An arginine stood out from a helix of this bacterial HAD family hydrolase, a positive charge set among glutamates. The starting nanobody was modelled against that helix, a second helical stretch and the loops beside them. All the structures and outcomes described here were computed, and none was measured in an experiment.

The target: MIEIEIPGRGRLRLAHLVLDVNGTVAVDGVLVDGVAERIETLRERIAVHWVTADTHGRQSALDDQLGIRAVRIEPGREREQKANLVRQMGGETVCYIGNGANDAAALAAAGLGIAVLGTEGVALEALTAADLLAPSICDALDLLLRPARLVATLRR

The starting nanobody: EVQLVESGGGVVQPGGSLRLSCAASGFTFSRHALYWYRQAAGIERELIARIYDNGDTDYVDSVKGRFTISRDNSENTMYLQMNSLRAEDTGLYYCAKRVYRRGQPGQTIWGQGTLVTVSS

Predicted starting complex, target first:
Amino acid sequence: MIEIEIPGRGRLRLAHLVLDVNGTVAVDGVLVDGVAERIETLRERIAVHWVTADTHGRQSALDDQLGIRAVRIEPGREREQKANLVRQMGGETVCYIGNGANDAAALAAAGLGIAVLGTEGVALEALTAADLLAPSICDALDLLLRPARLVATLRR
Amino acid sequence: EVQLVESGGGVVQPGGSLRLSCAASGFTFSRHALYWYRQAAGIERELIARIYDNGDTDYVDSVKGRFTISRDNSENTMYLQMNSLRAEDTGLYYCAKRVYRRGQPGQTIWGQGTLVTVSS
């Protein structure tokens, strides 16, 4: 669990990290450089999950690479399923990271929503639903590894 | 530090069974995938089974239906139940964990191995 006191906002108790795959932690079926070692450190303190529709079957290689089996969701209803996943995990104890319009409901439902700009851009709907924007997935993960950065950004 | 200690190997007749154990320490056991590999004489280690943190499992075709990987997160222990053993199952059995460090490719940490001999 990662516990963070944010002056003017309150206390975050994060038990779950949920990562969107395509456009967030992976580009063209390949993990973004720097993700694997950050996840390795984070998984000692927080449960790490990732979610995908896996329309081409490439997720199995990524699952093997990280040692985390992704939650598979049905294509075509990603937005609803991602948000439901967050709520089932407790919502307020979830950090969700994504970049797409179909991440917006999950970002809003999470106790901490982080939108990622990345190389594919970020949907404005995701940006407005999130608590903050990070320039890259590694920067987003580093906020959890170095919570003082998160406090400085979110304090009121 | 990560430590993995295998046990339960021995000599068994064809068709017999063995249960291997892997006691783990130095990491949050319940949050990591774990692996069984085997090595026959003169051959590279081969992956035979894996178990994810959520309990999901995968097997190579040569052991499907005969071997069962499992984990007990309260005991920090992974198991391999091996049934219907064959002569070709003879070898050293290793438990393994993958590790990622900054600026390096992924690495595998191995236990010492436990010997399984299937002979009549």
């Amino acid at each position: 669990m990662i516990e963070i006191e944010i002056p003017g906002r309150g206390r975050l108790r994060l038990a779950h990290l949920v990562l969107d795959v395509n456009g967030t932690v992976a580009v063209d079926g390949v993990l973004v450089d720097g993700v694997a070692e950050r996840i390795e450190t984070l998984r000692e303190r927080i449960a790490v999950h990732w979610v995908t529709a896996d329309t081409h079957g490439r997720q199995s290689a990524l699952d093997d690479q990280l040692g985390i089996r992704a939650v598979r969701i049905e294509p075509g209803r990603e937005r609803e399923q991602k948000a439901n996943l967050v709520r089932q995990m407790g919502g307020e104890t979830v950090c969700y990271i994504g970049n797409g319009a179909n991440d917006a409901a999950a970002l809003a439902a999470a106790g901490l929503g982080i939108a990622v700009l990345g190389t594919e851009g970020v949907a404005l709907e995701a940006l407005t639903a999130a608590d903050l924007l990070a320039p890259s997935i590694c920067d987003a993960l580093d906020l959890l590894l170095r919570p003082a950065r998160l406090v400085a950004t979110l304090r009121r | 530090e990560v430590q993995l200690v295998e046990s339960g190997g021995g000599v068994v007749q064809p068709g017999g069974s063995l249960r291997l154990s892997c006691a783990a320490s130095g990491f949050t056991f319940s949050r990591h995938a774990l692996y069984w590999y085997r090595q026959a004489a003169g051959i590279e280690r081969e992956l035979i089974a894996r178990i994810y943190d959520n309990g999901d499992t995968d097997y190579v075709d040569s052991v499907k239906g005969r071997f069962t990987i499992s984990r007990d997160n309260s005991e920090n222990t992974m198991y391999l139940q091996m049934n219907s053993l064959r002569a070709e199952d003879t070898g050293l059995y290793y438990c393994a964990k993958r590790v990622y460090r900054r600026g390096q490719p992924g690495q595998t940490i191995w236990g010492q191995g436990t010997l399984v001999t299937v002979s009549s």

Numbering runs sequentially along each chain, without an antibody scheme. The arginine was the target's Arg43, which the binder's CDR1 loop contacted along with its neighbour Glu44. CDR2 met the target's Asp64 and its loop from Gly67 to Arg69, while CDR3 spanned the two helices. This design was the first reference, the best so far, on which variants were built and against which they were judged.

The first variant combined R50Y in CDR2 with R101H in CDR3 and was predicted to weaken binding. The binder's Arg50 had formed a salt bridge with the target's Asp64, whereas its Arg101 only grazed the target's Glu37. A neutral tyrosine cannot replace that charge pairing, a plausible cost, although the variant could not be placed reliably on the target.

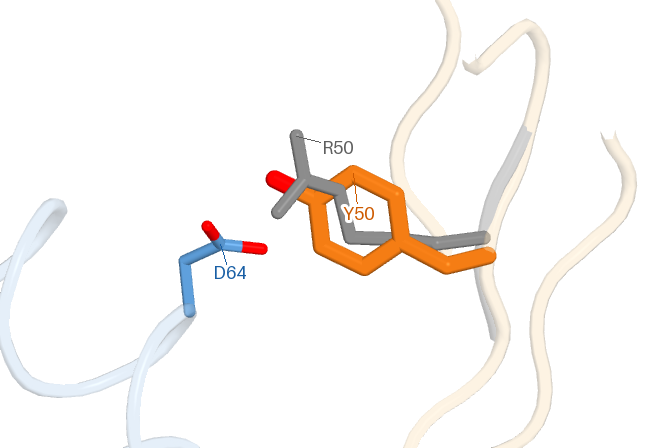
R50Y beside the target's Asp64, with the old side chain in gray, the new one in orange and the target residue in blue. Only one of the repeated predictions is pictured each time, with dashes for its possible hydrogen bonds; the text counts only contacts that most of the models share.

H32R in CDR1, together with Y52F in CDR2, was far inferior by the score. The binder's His32 had hydrogen-bonded to the target's Arg43 and Glu44, and its Tyr52 had rested against the target's Asp63, Gly67, Ile68 and Arg69. No dependable pose emerged, but a new arginine facing Arg43 may have been repelled.

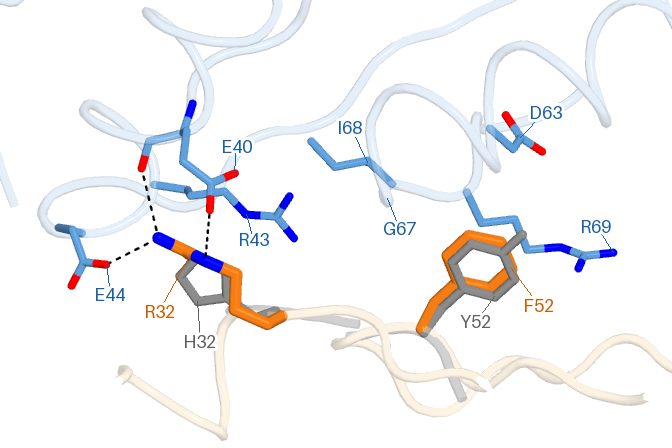
Y52F and H32R with target residues including Arg43, Glu44 and Arg69.

Pairing Y52F with G106P in CDR3 was expected to weaken binding. Phenylalanine keeps tyrosine's ring without the hydroxyl, and proline restricts a backbone that glycine leaves flexible. The binder's Gly106 had made no lasting contact with the target, and the variant's placement was uncertain, so the contacts offered no explanation.

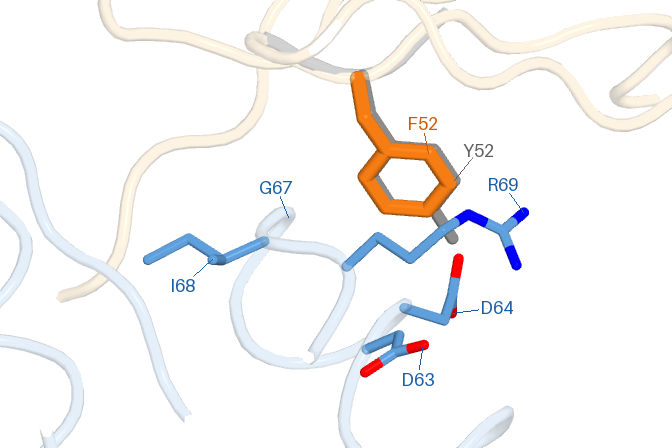
Y52F beside the target's Asp63, Asp64, Gly67, Ile68 and Arg69.

With the CDR3 substitution R98Q as its partner, Y52F again gave a variant inferior by the score. The binder's Arg98 had supplied another salt bridge to the target's Asp64. Glutamine is polar but uncharged, so some attraction may have been lost, though there was no trustworthy pose to show it.

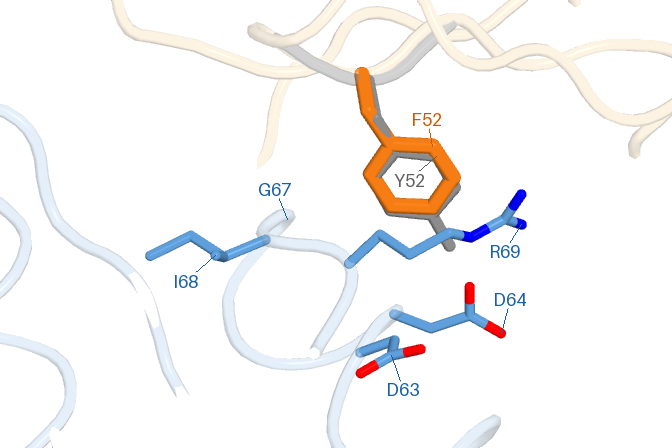
Y52F near the target's Asp64 and its loop from Gly67 to Arg69.

Two CDR1 substitutions, F27N and H32A, were predicted to weaken binding greatly. The binder's Phe27 had only brushed the target's Glu44, but an aromatic residue here often supports a nanobody's CDR1 loop. Alanine could not make His32's hydrogen bonds and offered little surface to the target's Arg43. Either loss might explain why the variant found no clear position.

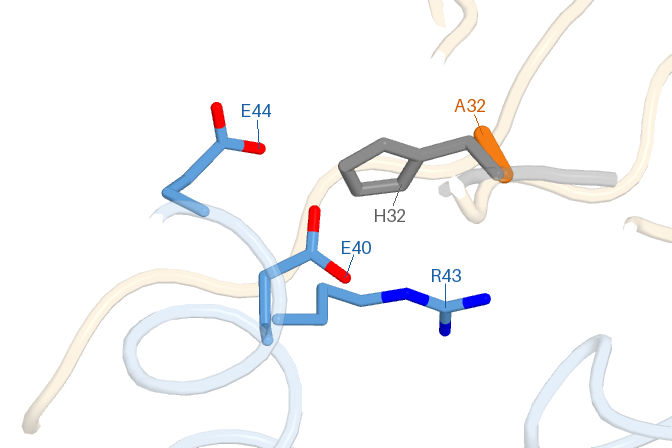
H32A, with the variant laid onto the reference pose, near the target's Glu40, Arg43 and Glu44.

Y52F plus Y100F in CDR3 came out inferior by the score. The binder's Tyr100 had lain along the target's Ala36, Glu37 and Glu40 and hydrogen-bonded to the backbone of its Gln65. Removing both hydroxyls may have cost some polar anchoring, but the modelled complex was too uncertain to tell.

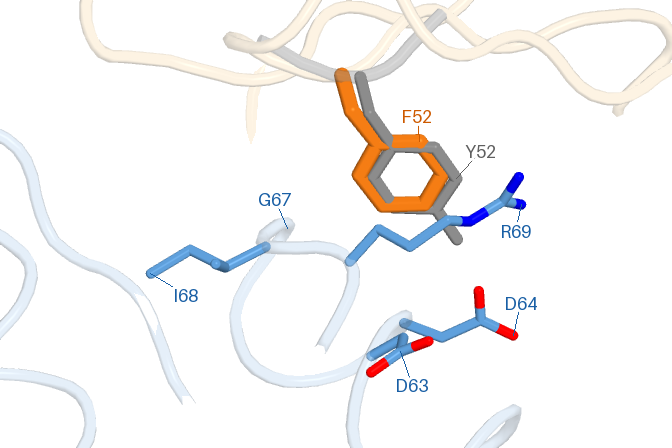
Y52F shown with the target's Asp63, Asp64 and Gly67 to Arg69.

Weaker binding was also predicted for R98H with G103Y, both in CDR3. Histidine is shorter than arginine and mostly neutral, making it an unlikely salt-bridge partner for the target's Asp64. Tyrosine added bulk where the binder's Gly103 had scarcely reached the target's Glu37. With no settled pose, neither new side chain's contacts could be read.

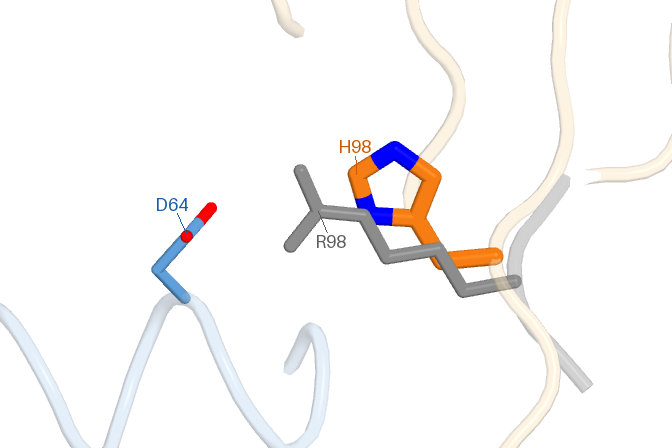
R98H next to the target's Asp64.

R31Y in CDR1 and Y100R in CDR3 made a variant that was inferior by the score. The binder's Tyr31 kept a backbone hydrogen bond to the target's Arg43 and packed as far as its Ala47, but lacked Arg31's bond to the backbone of target Arg45. The new Arg100 still lay along the helix, without the bond to target Gln65. The binder's Thr28 and His32 also lost their hydrogen bonds to target Glu44, suggesting that extra packing did not repay a disturbed polar network.

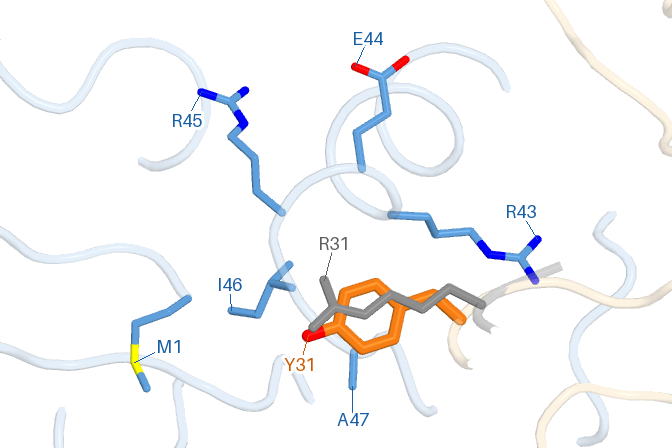
R31Y among the target's Met1 and Arg43 to Ala47.

The CDR1 trio T28Y, R31I and A33N was computed to weaken binding sharply. It replaced the binder side chains that had hydrogen-bonded to the target's Glu44 and Arg45, and enlarged the alanine that had sat against target Gly67. Lost bonds and crowding were both possible causes, as no reliable arrangement was found.

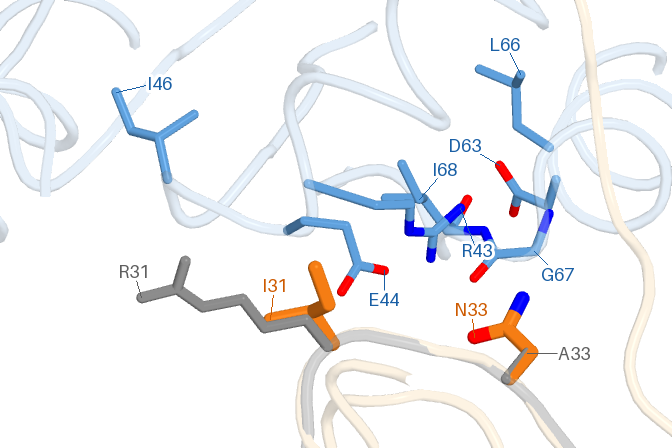
R31I and A33N, overlaid on the reference pose, with target residues including Arg43, Ile46 and Gly67.

F27S, R31V and H32Q, all in CDR1, were together far inferior by the score. The binder's Arg31 and His32 had both pressed against the target's Arg43. Valine lacks arginine's reach, glutamine has no ring, and serine removed the aromatic group at position 27. The loop may have lost its fit, though its new placement was unresolved.

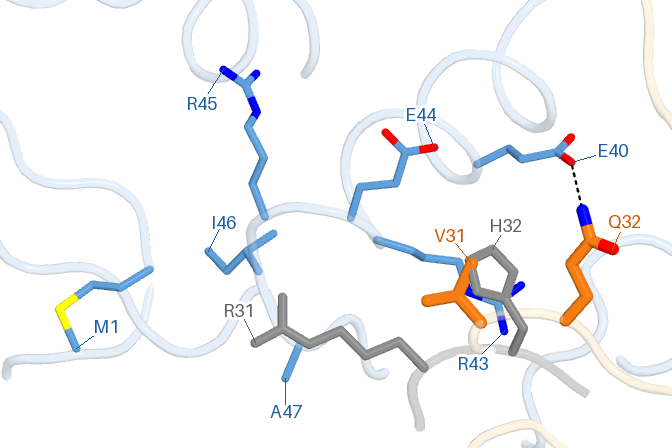
R31V and H32Q around the target's Glu40, Arg43, Glu44 and Ile46.

A variant carrying L34I in CDR1 along with Y52F and G106P was predicted to weaken binding. Neither Leu34 nor Gly106 of the binder had touched the target consistently. As with Y52F and G106P before, the pose was doubtful, and switching leucine for its isomer brought no evident rescue.

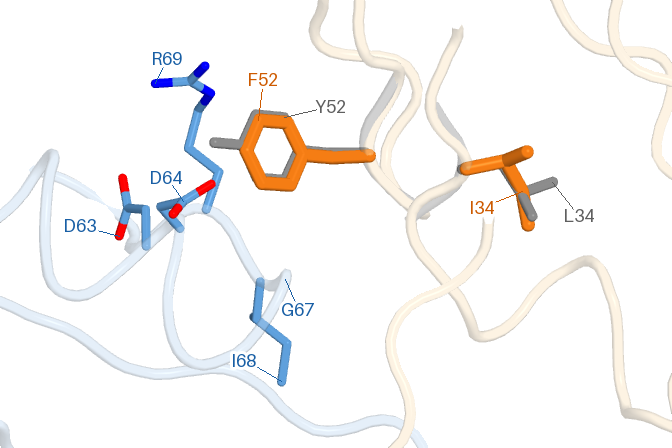
Y52F and L34I with the target's Asp63, Asp64 and Gly67 to Arg69.

For T28V and R31W in CDR1 with K97G in CDR3, the prediction was much weaker binding. Valine resembles threonine but has no hydroxyl to offer the target's Glu44, and tryptophan put a rigid bulk in place of flexible arginine. Glycine removed the binder's salt bridge from Lys97 to target Glu40. The variant had no convincing pose, and these possible costs could not be separated.

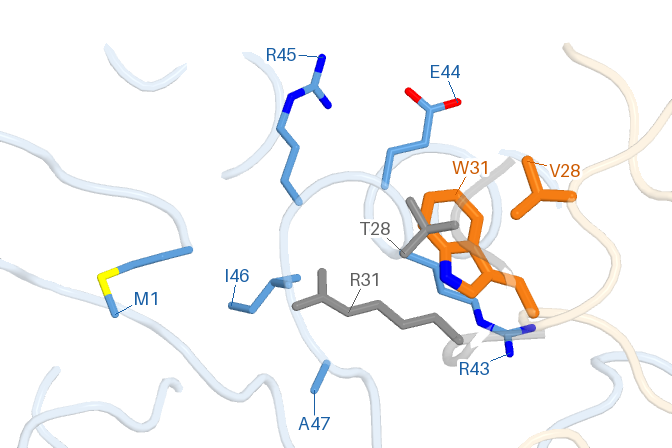
R31W and T28V beside the target's Met1 and Arg43 to Ala47.

Y100F and R102S, both in CDR3, were predicted to strengthen binding. The binder's Arg102 had sat near the like charges of the target's Arg38 and Arg146. Serine instead tucked against target Asp33 and hydrogen-bonded to target Glu37 and the Gly34 backbone. The binder's Phe100 gave up tyrosine's hydrogen bond and packed against target Gln65 and Leu66. Trading repulsion for hydrogen bonds probably helped, although R102S was never tested alone. This variant became the reference.

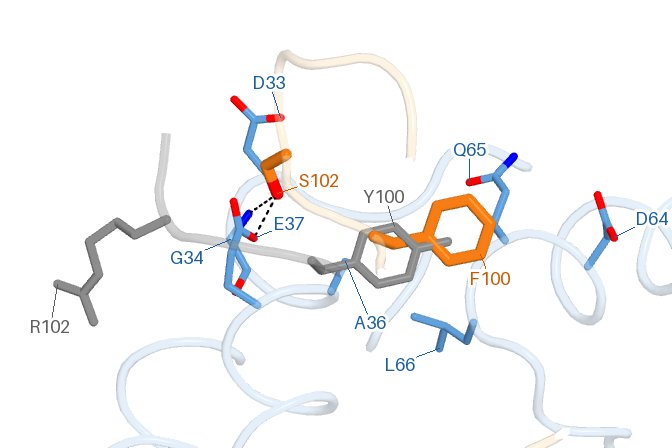
Y100F and R102S with target residues including Asp33, Gly34, Glu37, Gln65 and Leu66.

On that background, H32F in CDR1 with R98Q in CDR3 was far superior by the score. The binder's Phe32 lost histidine's hydrogen bond to target Glu44 but lay against both Arg43 and Glu44, whose side chains have nonpolar stretches that can support a ring. Its Gln98 only skimmed the target, and as the old salt bridge to target Asp64 disappeared, the binder's Tyr52 gained a hydrogen bond there. Binder Thr28 added one to the Glu44 backbone, while Ser102 let go of target Asp33 and Gly34. A better-seated CDR1 was a likely contributor, and both substitutions were carried into the new reference.

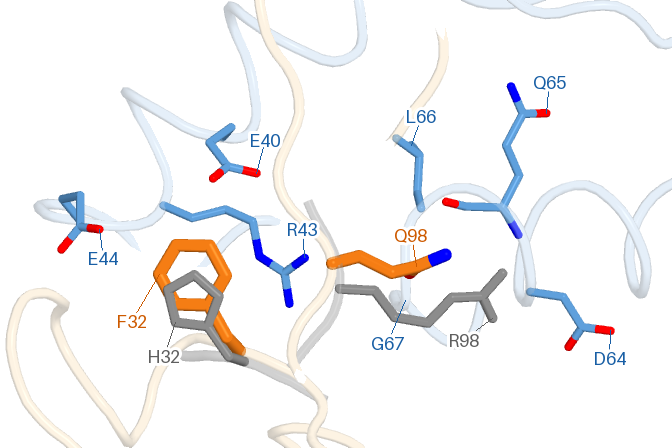
H32F and R98Q with the target's Glu40, Arg43, Glu44 and Asp64 to Gly67.

The CDR2 pair R50Y and Y52W was expected to weaken binding severely. In the reference, the target's Asp64 took a salt bridge from the binder's Arg50 and a hydrogen bond from its Tyr52. With Arg98 already gone, this variant removed the aspartate's remaining positive partner, and tryptophan may have crowded the adjacent target loop. No firm pose was available to check either idea.

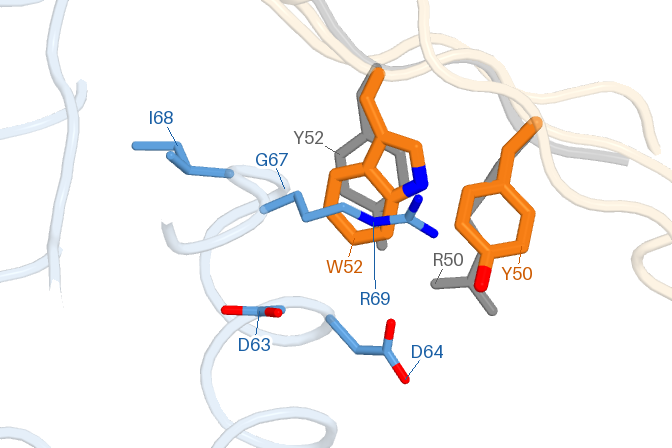
Y52W and R50Y facing the target's Asp63, Asp64 and Gly67 to Arg69.

F27N in CDR1 and K97N in CDR3 left the design far inferior by the score. Asparagine is short and neutral, so it could not reproduce the salt bridge from the binder's Lys97 to the target's Glu40. Binder Phe27 hardly met the target, yet every variant replacing it fared very poorly, hinting at a role in loop shape. It was never changed alone, however, and this variant's placement remained unclear.

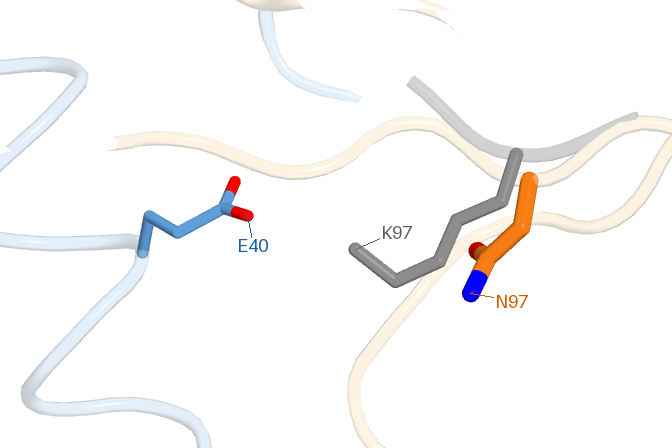
K97N, superimposed on the reference pose, beside the target's Glu40.

F32R in CDR1 with Y52F in CDR2 was predicted to weaken binding greatly. The binder's Arg32 formed salt bridges with the target's Glu40 and Glu44 but brought its charge close to target Arg43. Binder Phe52 lacked the hydrogen bond to target Asp64, Lys97 lost its bridge to target Glu40, and Phe100 slipped off target Ala36 and Glu37. The new salt bridges apparently did not make up for the repulsion and lost contacts.

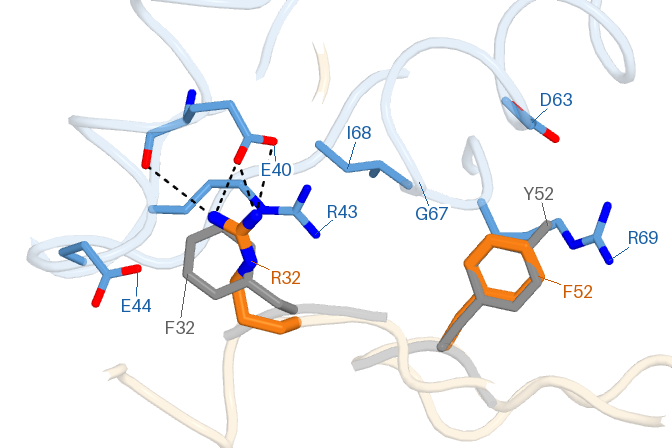
Y52F and F32R with target residues including Glu40, Arg43, Glu44 and Arg69.

Y52F in CDR2, joined by G106P and Q107L in CDR3, was superior by the score and became the reference. The binder's Phe52 still lay against the target's Gly67, Ile68 and Arg69, without the bond to Asp64, and neither Pro106 nor Leu107 made steady contact. Binder Arg31 gained a hydrogen bond to the target's Arg45 backbone, and Phe100 traded target Ala36 for Gln65. Yet binder Lys97 lost its salt bridge, Ala33 left target Gly67, and Arg50 neared the like charge of target Arg69. These contacts did not explain the gain. Since Y52F with G106P had been inferior earlier, Leu107 or the changed background may have made the difference.

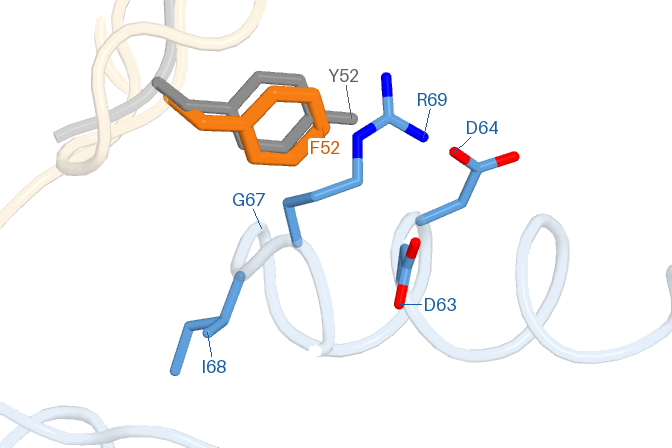
Y52F alongside the target's Asp63, Asp64, Gly67, Ile68 and Arg69.

That variant was the best overall, carrying H32F, Y52F, R98Q, Y100F, R102S, G106P and Q107L. It was far superior to the starting nanobody by the score, and its interface was predicted with confidence.

The final design: EVQLVESGGGVVQPGGSLRLSCAASGFTFSRFALYWYRQAAGIERELIARIFDNGDTDYVDSVKGRFTISRDNSENTMYLQMNSLRAEDTGLYYCAKQVFRSGQPPLTIWGQGTLVTVSS

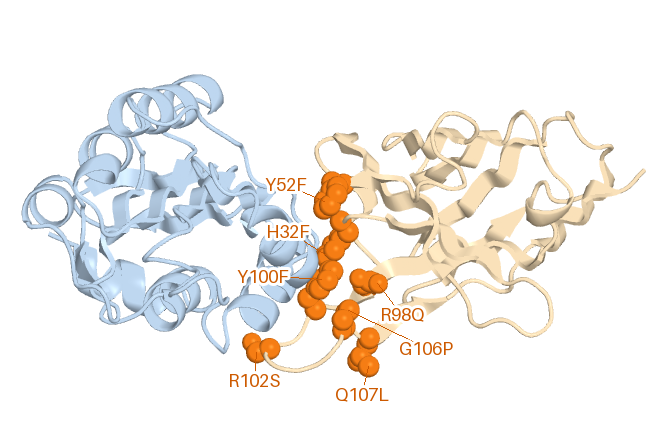
The whole final complex, with the target in pale blue, the binder in pale orange and the side chains that differ from the start as orange spheres.

Around the target's Arg43 and Glu44, the predictions favored a binder with a small hydroxyl side chain at position 28, a long hydrogen-bond donor such as arginine at 31, and a neutral aromatic ring at 32. In CDR2 they favored matched charges, with Arg50 facing the target's Asp64, and Asp56 and Asp58 facing its Arg69, although those two binder aspartates were never varied. Between them, tyrosine or phenylalanine at 52 covered the target's loop, with phenylalanine appearing in an improved variant only alongside Pro106 and Leu107. In CDR3, the preferred combination put phenylalanine at 100 against the target's Gln65 and Leu66, and a small polar serine at 102 beside its Glu37.

The predictions disfavored designs with arginine near the target's own arginines, as at binder positions 32 and 102, and variants that replaced Phe27, Thr28, Arg31 or Arg50. Salt bridges from binder positions 97 and 98 were absent from the best design, though both variants that replaced Lys97 itself were far inferior. Because every variant changed several residues, these preferences applied to combinations more securely than to any single substitution.